# Editing a nanobody against a DUF4377 protein

The target is a DUF4377 domain-containing protein from Pseudomonadota.

Target sequence: MSYRLTLLALGAALLAGCASPTAPARQGPAPAMEQLQGEWKQTGAGDKGILLRIDQQRLFAKAGCNGMFGPAAIDGGKLRAERLASTLMMCPPEAMQRDAKLSRQLEAGMDVSLDGERLKLSDGKDALIFERQPQGEIKFIYVAAERKACTGVAPMQCLQVRADKSKPWELHYGEIEGFQPEPGVAYRLRIKEVKVDNPPADASSIRWILDLVVEQEVVKKP

Starting nanobody, numbered sequentially along the chain: QVQLVESGGGLVQPGGSLRLSCAASGFTDLIVAIGWYRQAPGKQRELVARFSSGRTETYADSVKGRFTISGDNAKNTVYLQMNSLKPEDTAVYYCNAAALTRPGAFDTSDYWGQGTQVTVSS

Every structure and outcome here is computed rather than measured, with each effect drawn from a comparison of predicted interfaces.

## CDR1 and CDR2 along the target's loop

Problem: What does p.Asp29Gln do to the binder's predicted affinity?

Solution: It lowers it sharply. In CDR1, Asp29 rests against target Met89 and forms a salt bridge with target Arg190. Neutral glutamine cannot keep that charge pairing, which may matter, but this candidate has no reliable pose to inspect.

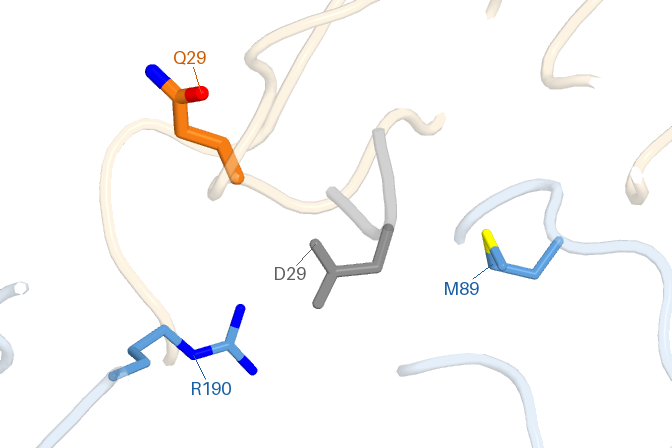
The p.Asp29Gln candidate is laid onto the earlier pose near target Met89 and Arg190, with the old side chain gray, the new one orange and target residues blue. Here and below, any dashes link polar atoms that lie close in one sampled model; the text follows the consensus of the predictions, so the two can differ.

Problem: Is p.Gly54Arg predicted to be beneficial, detrimental or neutral?

Solution: Beneficial. Gly54 in CDR2 only grazes target Ser86. Arginine reaches further, hydrogen bonding to the backbone of target Leu84 and forming a salt bridge with Glu107 on a target helix. Filling this unused space probably explains the gain, and the candidate becomes the current lead.

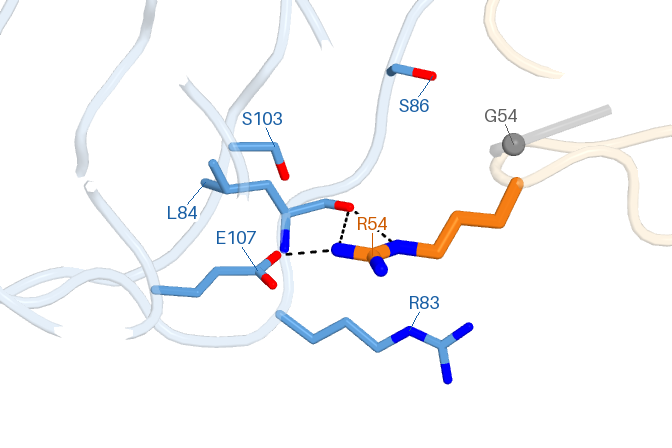
The p.Gly54Arg edit is shown with target Arg83, Leu84, Ser86, Ser103 and Glu107.

## Binder position 53 and the CDR3 loop

Problem: If p.Ser53Arg and p.Pro103Leu were the only differences from the current lead, would predicted binding stay the same?

Solution: No, it would fall steeply. The binder's Ser53 sits against target Ala85 and Ser86, and its Pro103 against target Arg190. The candidate yields no trustworthy pose. Arginine might crowd the target's loop, or losing proline might loosen CDR3, but the effects cannot be separated.

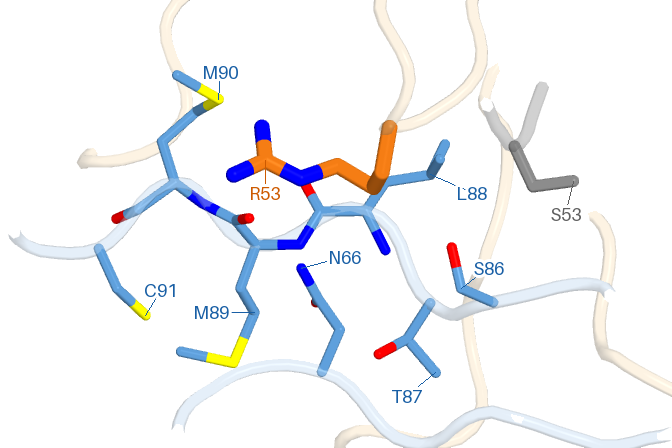
The p.Ser53Arg edit is laid onto the earlier pose near target Asn66 and the stretch from Ser86 to Cys91.

Problem: In short, what is the expected effect of p.Ser53Gly with p.Arg102Tyr?

Solution: They are expected to diminish binding. Glycine gives up serine's packing and only brushes target Ser86 and Leu88. In CDR3, tyrosine removes a positive charge near target Arg53 and leans on target Arg190 instead. That looks like a sensible trade, yet the pair loses ground.

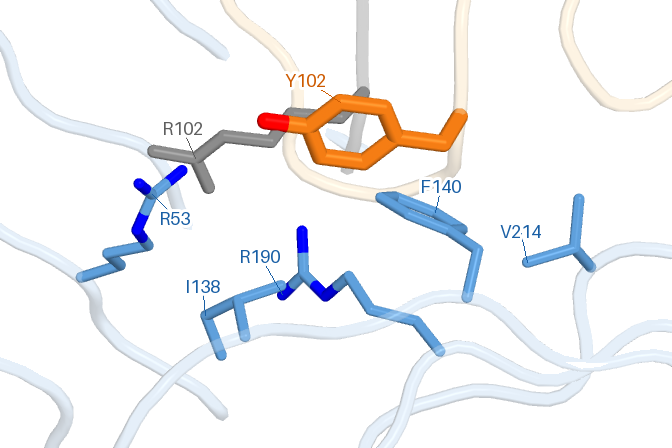
The p.Arg102Tyr edit is shown with target Arg53, Ile138, Phe140, Arg190 and Val214.

Problem: What happens to predicted affinity when p.Ser53Gly is introduced alone?

Solution: It falls. Again, packing against target Ala85 and Ser86 gives way to glancing contact with Ser86 and Leu88, suggesting that serine's small side chain fills a useful space. This edit is enough to cause a loss, so the previous result cannot simply be blamed on tyrosine.

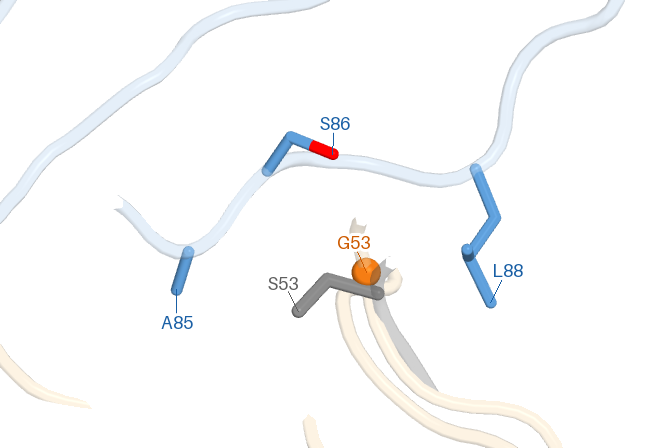
The p.Ser53Gly edit is shown with target Ala85, Ser86 and Leu88.

Problem: What do p.Ser53Gln and p.Ala105Glu together do to predicted affinity?

Solution: They lower it. Glutamine keeps target Ala85 but loses Ser86. In CDR3, Ala105 lightly touches target Arg53 and Phe60, whereas glutamate finds no lasting partner despite the nearby positive charge. The salt bridge from binder Asp107 to target Arg58 also disappears. Either edit could be responsible.

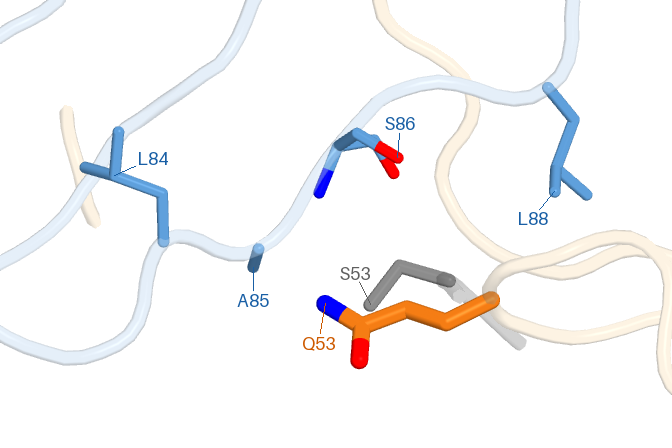
The p.Ser53Gln edit is shown with target Leu84, Ala85, Ser86 and Leu88.

## Side chains facing the target's strands and loop

Problem: Which label fits the prediction for p.Phe106Pro: beneficial, detrimental or neutral?

Solution: Detrimental. Phe106 in CDR3 lies across the target's strand residues Arg53, Asp55, Arg58, Leu59 and Phe60. Proline, probably too small to cover that surface, only skims Arg58. The binder shifts, losing its Gly104 hydrogen bond to target Arg53 and its Asp107 salt bridge. New CDR1 contacts, including a restored bridge from Asp29 to target Arg190, do not compensate.

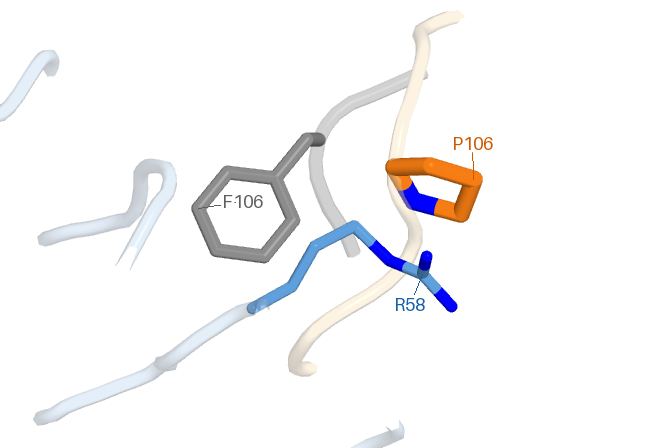
The p.Phe106Pro edit is shown near target Arg58, with the old binder laid onto the new pose.

Problem: If p.Arg54Phe were the only change to the current lead, would predicted binding stay the same?

Solution: Yes, roughly. Phenylalanine trades arginine's hydrogen bond and salt bridge for packing on target Arg83, Leu84 and Ala85. Binder Ser53 and Arg55 gain hydrogen bonds to the same loop, while binder Asp107 loses its bridge. Position 54 apparently accepts a large side chain of either chemistry. The current lead keeps arginine.

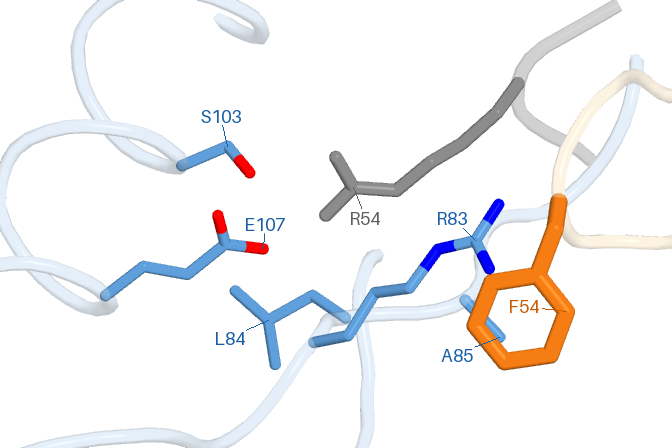
The p.Arg54Phe edit is shown with target Arg83, Leu84, Ala85, Ser103 and Glu107.

## CDR1 and the middle of CDR3

Problem: How are p.Thr28Ile and p.Gly104Ser together expected to affect binding?

Solution: They are expected to enhance it. Thr28 has no stable partner, while isoleucine just reaches target Met89. Serine preserves Gly104's backbone hydrogen bond to target Arg53 and adds packing on target Phe60. Either addition could help, and both edits pass into the current lead.

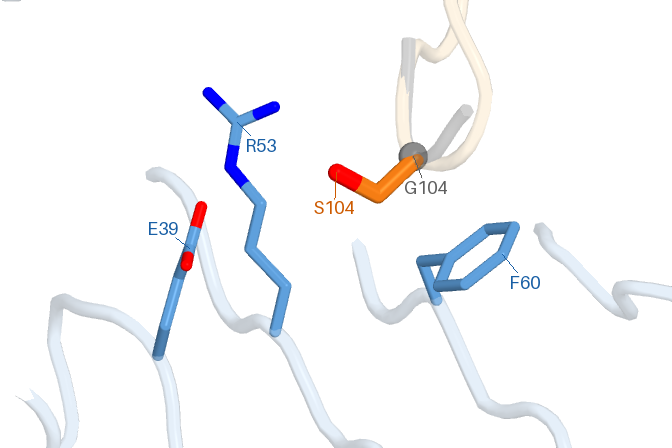
The p.Gly104Ser edit is shown with target Glu39, Arg53 and Phe60, with the old binder laid onto the new pose.

Problem: What happens to modelled affinity when p.Ile28Tyr and p.Val32Ser are introduced?

Solution: It falls. Tyrosine loses the faint touch on target Met89. Val32 nestles against target Phe69, Ser86 and Thr87, but smaller, polar serine retains only Phe69. Binder Ser53 and Arg55 gain hydrogen bonds to the target's backbone without rescuing the candidate. Lost valine packing is a plausible cause, though neither edit is tested alone.

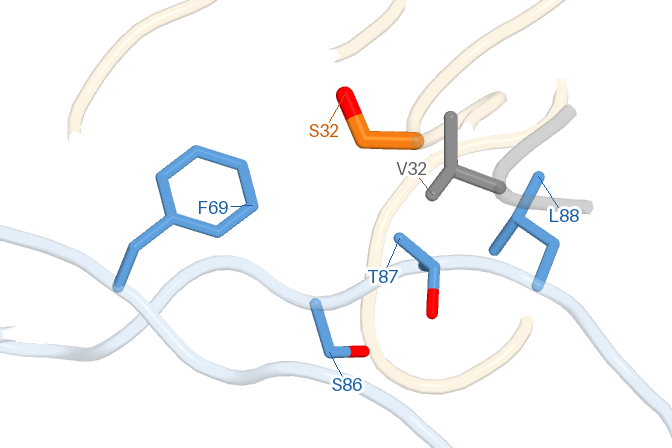
The p.Val32Ser edit is shown with target Phe69, Ser86, Thr87 and Leu88.

Problem: What does p.Asp29Ser do to computed affinity?

Solution: It lowers it. Both residues rest on target Met89, and the current lead shows no salt bridge here, so the contacts do not explain the loss. Serine and glutamine both remove a negative charge, hinting that longer-range attraction to the target matters.

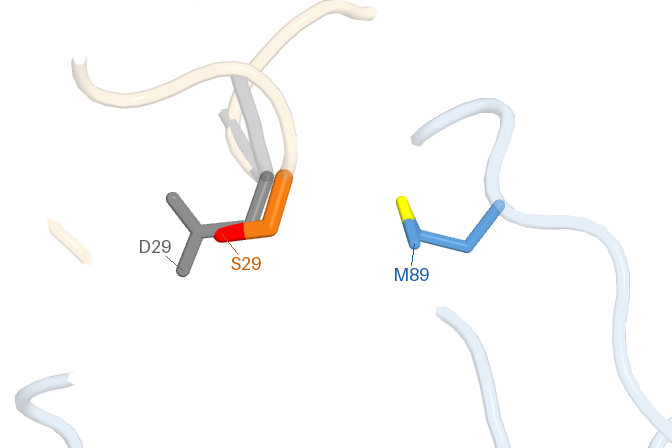
The p.Asp29Ser edit is shown near target Met89, with the old binder laid onto the new pose.

Problem: Should p.Ala105Gly be labelled beneficial, detrimental or neutral in the predictions?

Solution: Beneficial. Alanine grazes target Arg53 and Phe60, and glycine does the same while also brushing target Phe69. So small a contact change explains little, but glycine's backbone freedom may help CDR3 settle against the strands. The edit joins the current lead.

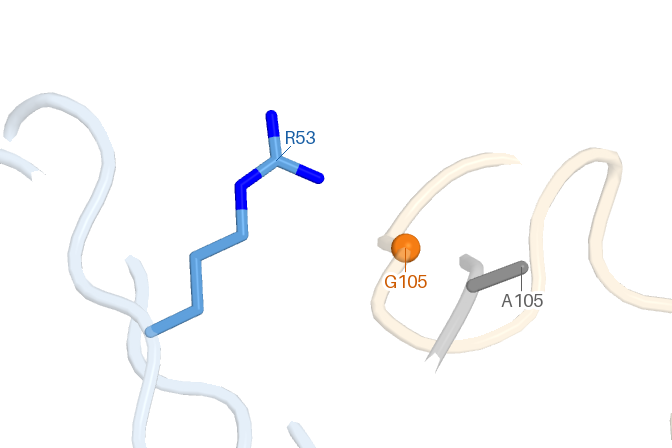
The p.Ala105Gly edit is shown beside target Arg53.

## Aromatic and charged side chains in CDR3 and CDR2

Problem: With p.Phe106Tyr as the only difference from the current lead, would modelled binding stay the same?

Solution: No, it would decrease. Tyrosine still covers target Asp55, Arg58, Leu59 and Phe60, but loses target Arg53. Its extra hydroxyl gains no hydrogen bond and may nudge the ring out of place. Together with the proline result, this suggests a close fit to phenylalanine.

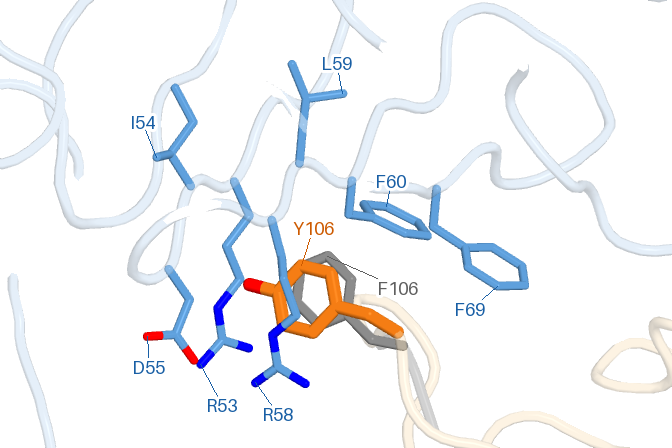
The p.Phe106Tyr edit is shown with target Arg53, Asp55, Arg58, Leu59, Phe60 and Phe69.

Problem: Briefly, what effect is expected from p.Arg54Gly with p.Asp107Ile?

Solution: They are expected to diminish binding greatly. In the current lead, binder Arg54 packs against target Arg83 despite their like charges, hydrogen bonds to target Leu84 and Ser103, and pairs with target Glu107. Glycine loses all of this, barely reaching target Ser86 and Leu88. Isoleucine gives up the binder's salt bridge to target Arg58, and the pose shifts. Glycine at 54 has already fared worse than arginine, but isoleucine's share of the loss is unknown.

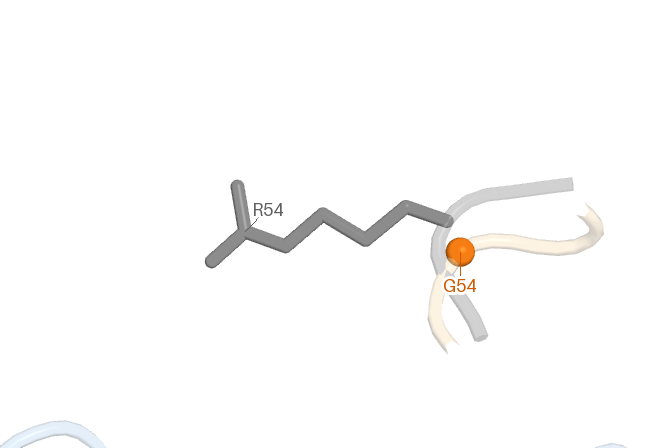
The p.Arg54Gly edit is shown with the old binder laid onto the new pose and no target residue close enough to draw.

Problem: What happens to predicted affinity when p.Arg102Gly is introduced?

Solution: It falls sharply. Binder Arg102 sits near target Arg53, an apparent repulsion that glycine removes. Yet glycine makes no steady contact, the pose moves, and binder Ser104 loses its hold on target Arg53 and Phe60. Arginine may support the shape of CDR3, a role its own contacts do not reveal.

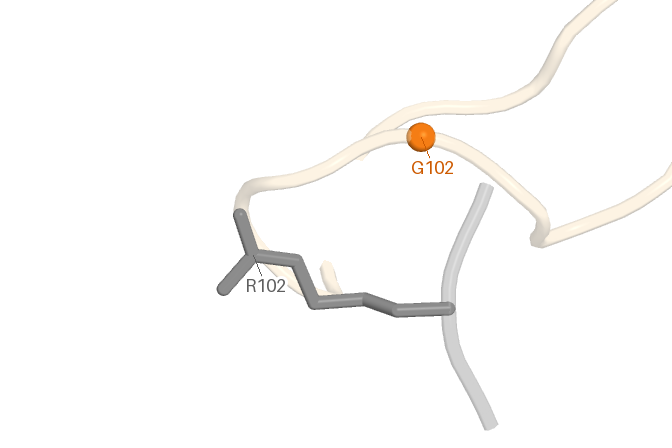
The p.Arg102Gly edit is shown with the old binder laid onto the new pose and no target residue within drawing range.

## What this target wants

The best design carries p.Thr28Ile, p.Gly54Arg, p.Gly104Ser and p.Ala105Gly. It is predicted to bind far better than the starting nanobody, with a confidently modelled interface.

Final sequence: QVQLVESGGGLVQPGGSLRLSCAASGFIDLIVAIGWYRQAPGKQRELVARFSSRRTETYADSVKGRFTISGDNAKNTVYLQMNSLKPEDTAVYYCNAAALTRPSGFDTSDYWGQGTQVTVSS

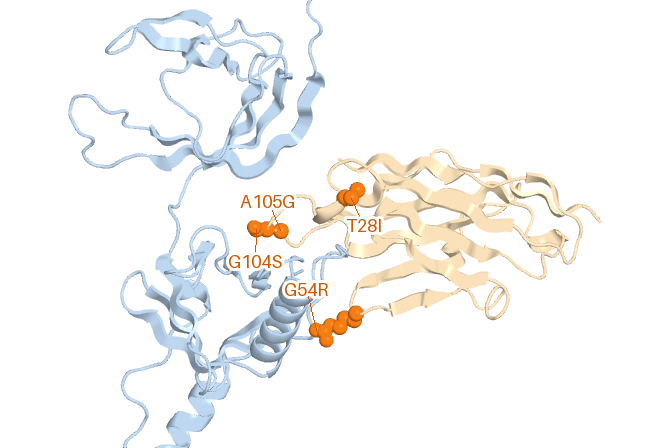
The final complex is shown with the target pale blue, the binder pale orange and side chains that differ from the start as orange spheres.

On the target's strands, from Arg53 to Phe60, the predictions favor a CDR3 with phenylalanine at 106, glycine at 105 and arginine retained at 102. Binder Ser104 adds packing, although its benefit is never separated from that of Ile28. Binder Asp107 pairs with target Arg58, but one candidate loses that bridge at no net cost.

Along the target's loop from Arg83 to Met90, they favor a small serine at binder position 53 and a large side chain at 54, where arginine and phenylalanine do about equally well. In CDR1, they favor aspartate at 29 and, less certainly, a compact hydrophobic valine at 32, next to Ile31's backbone hydrogen bond with target Leu88.

The predictions argue against neutralizing binder Asp29, putting glycine at 53, 54 or 102, or replacing Phe106 with proline or even tyrosine. Larger residues at 53 also look risky, though they appear only in paired edits. A nearby like charge is not, by itself, a reason to remove a side chain.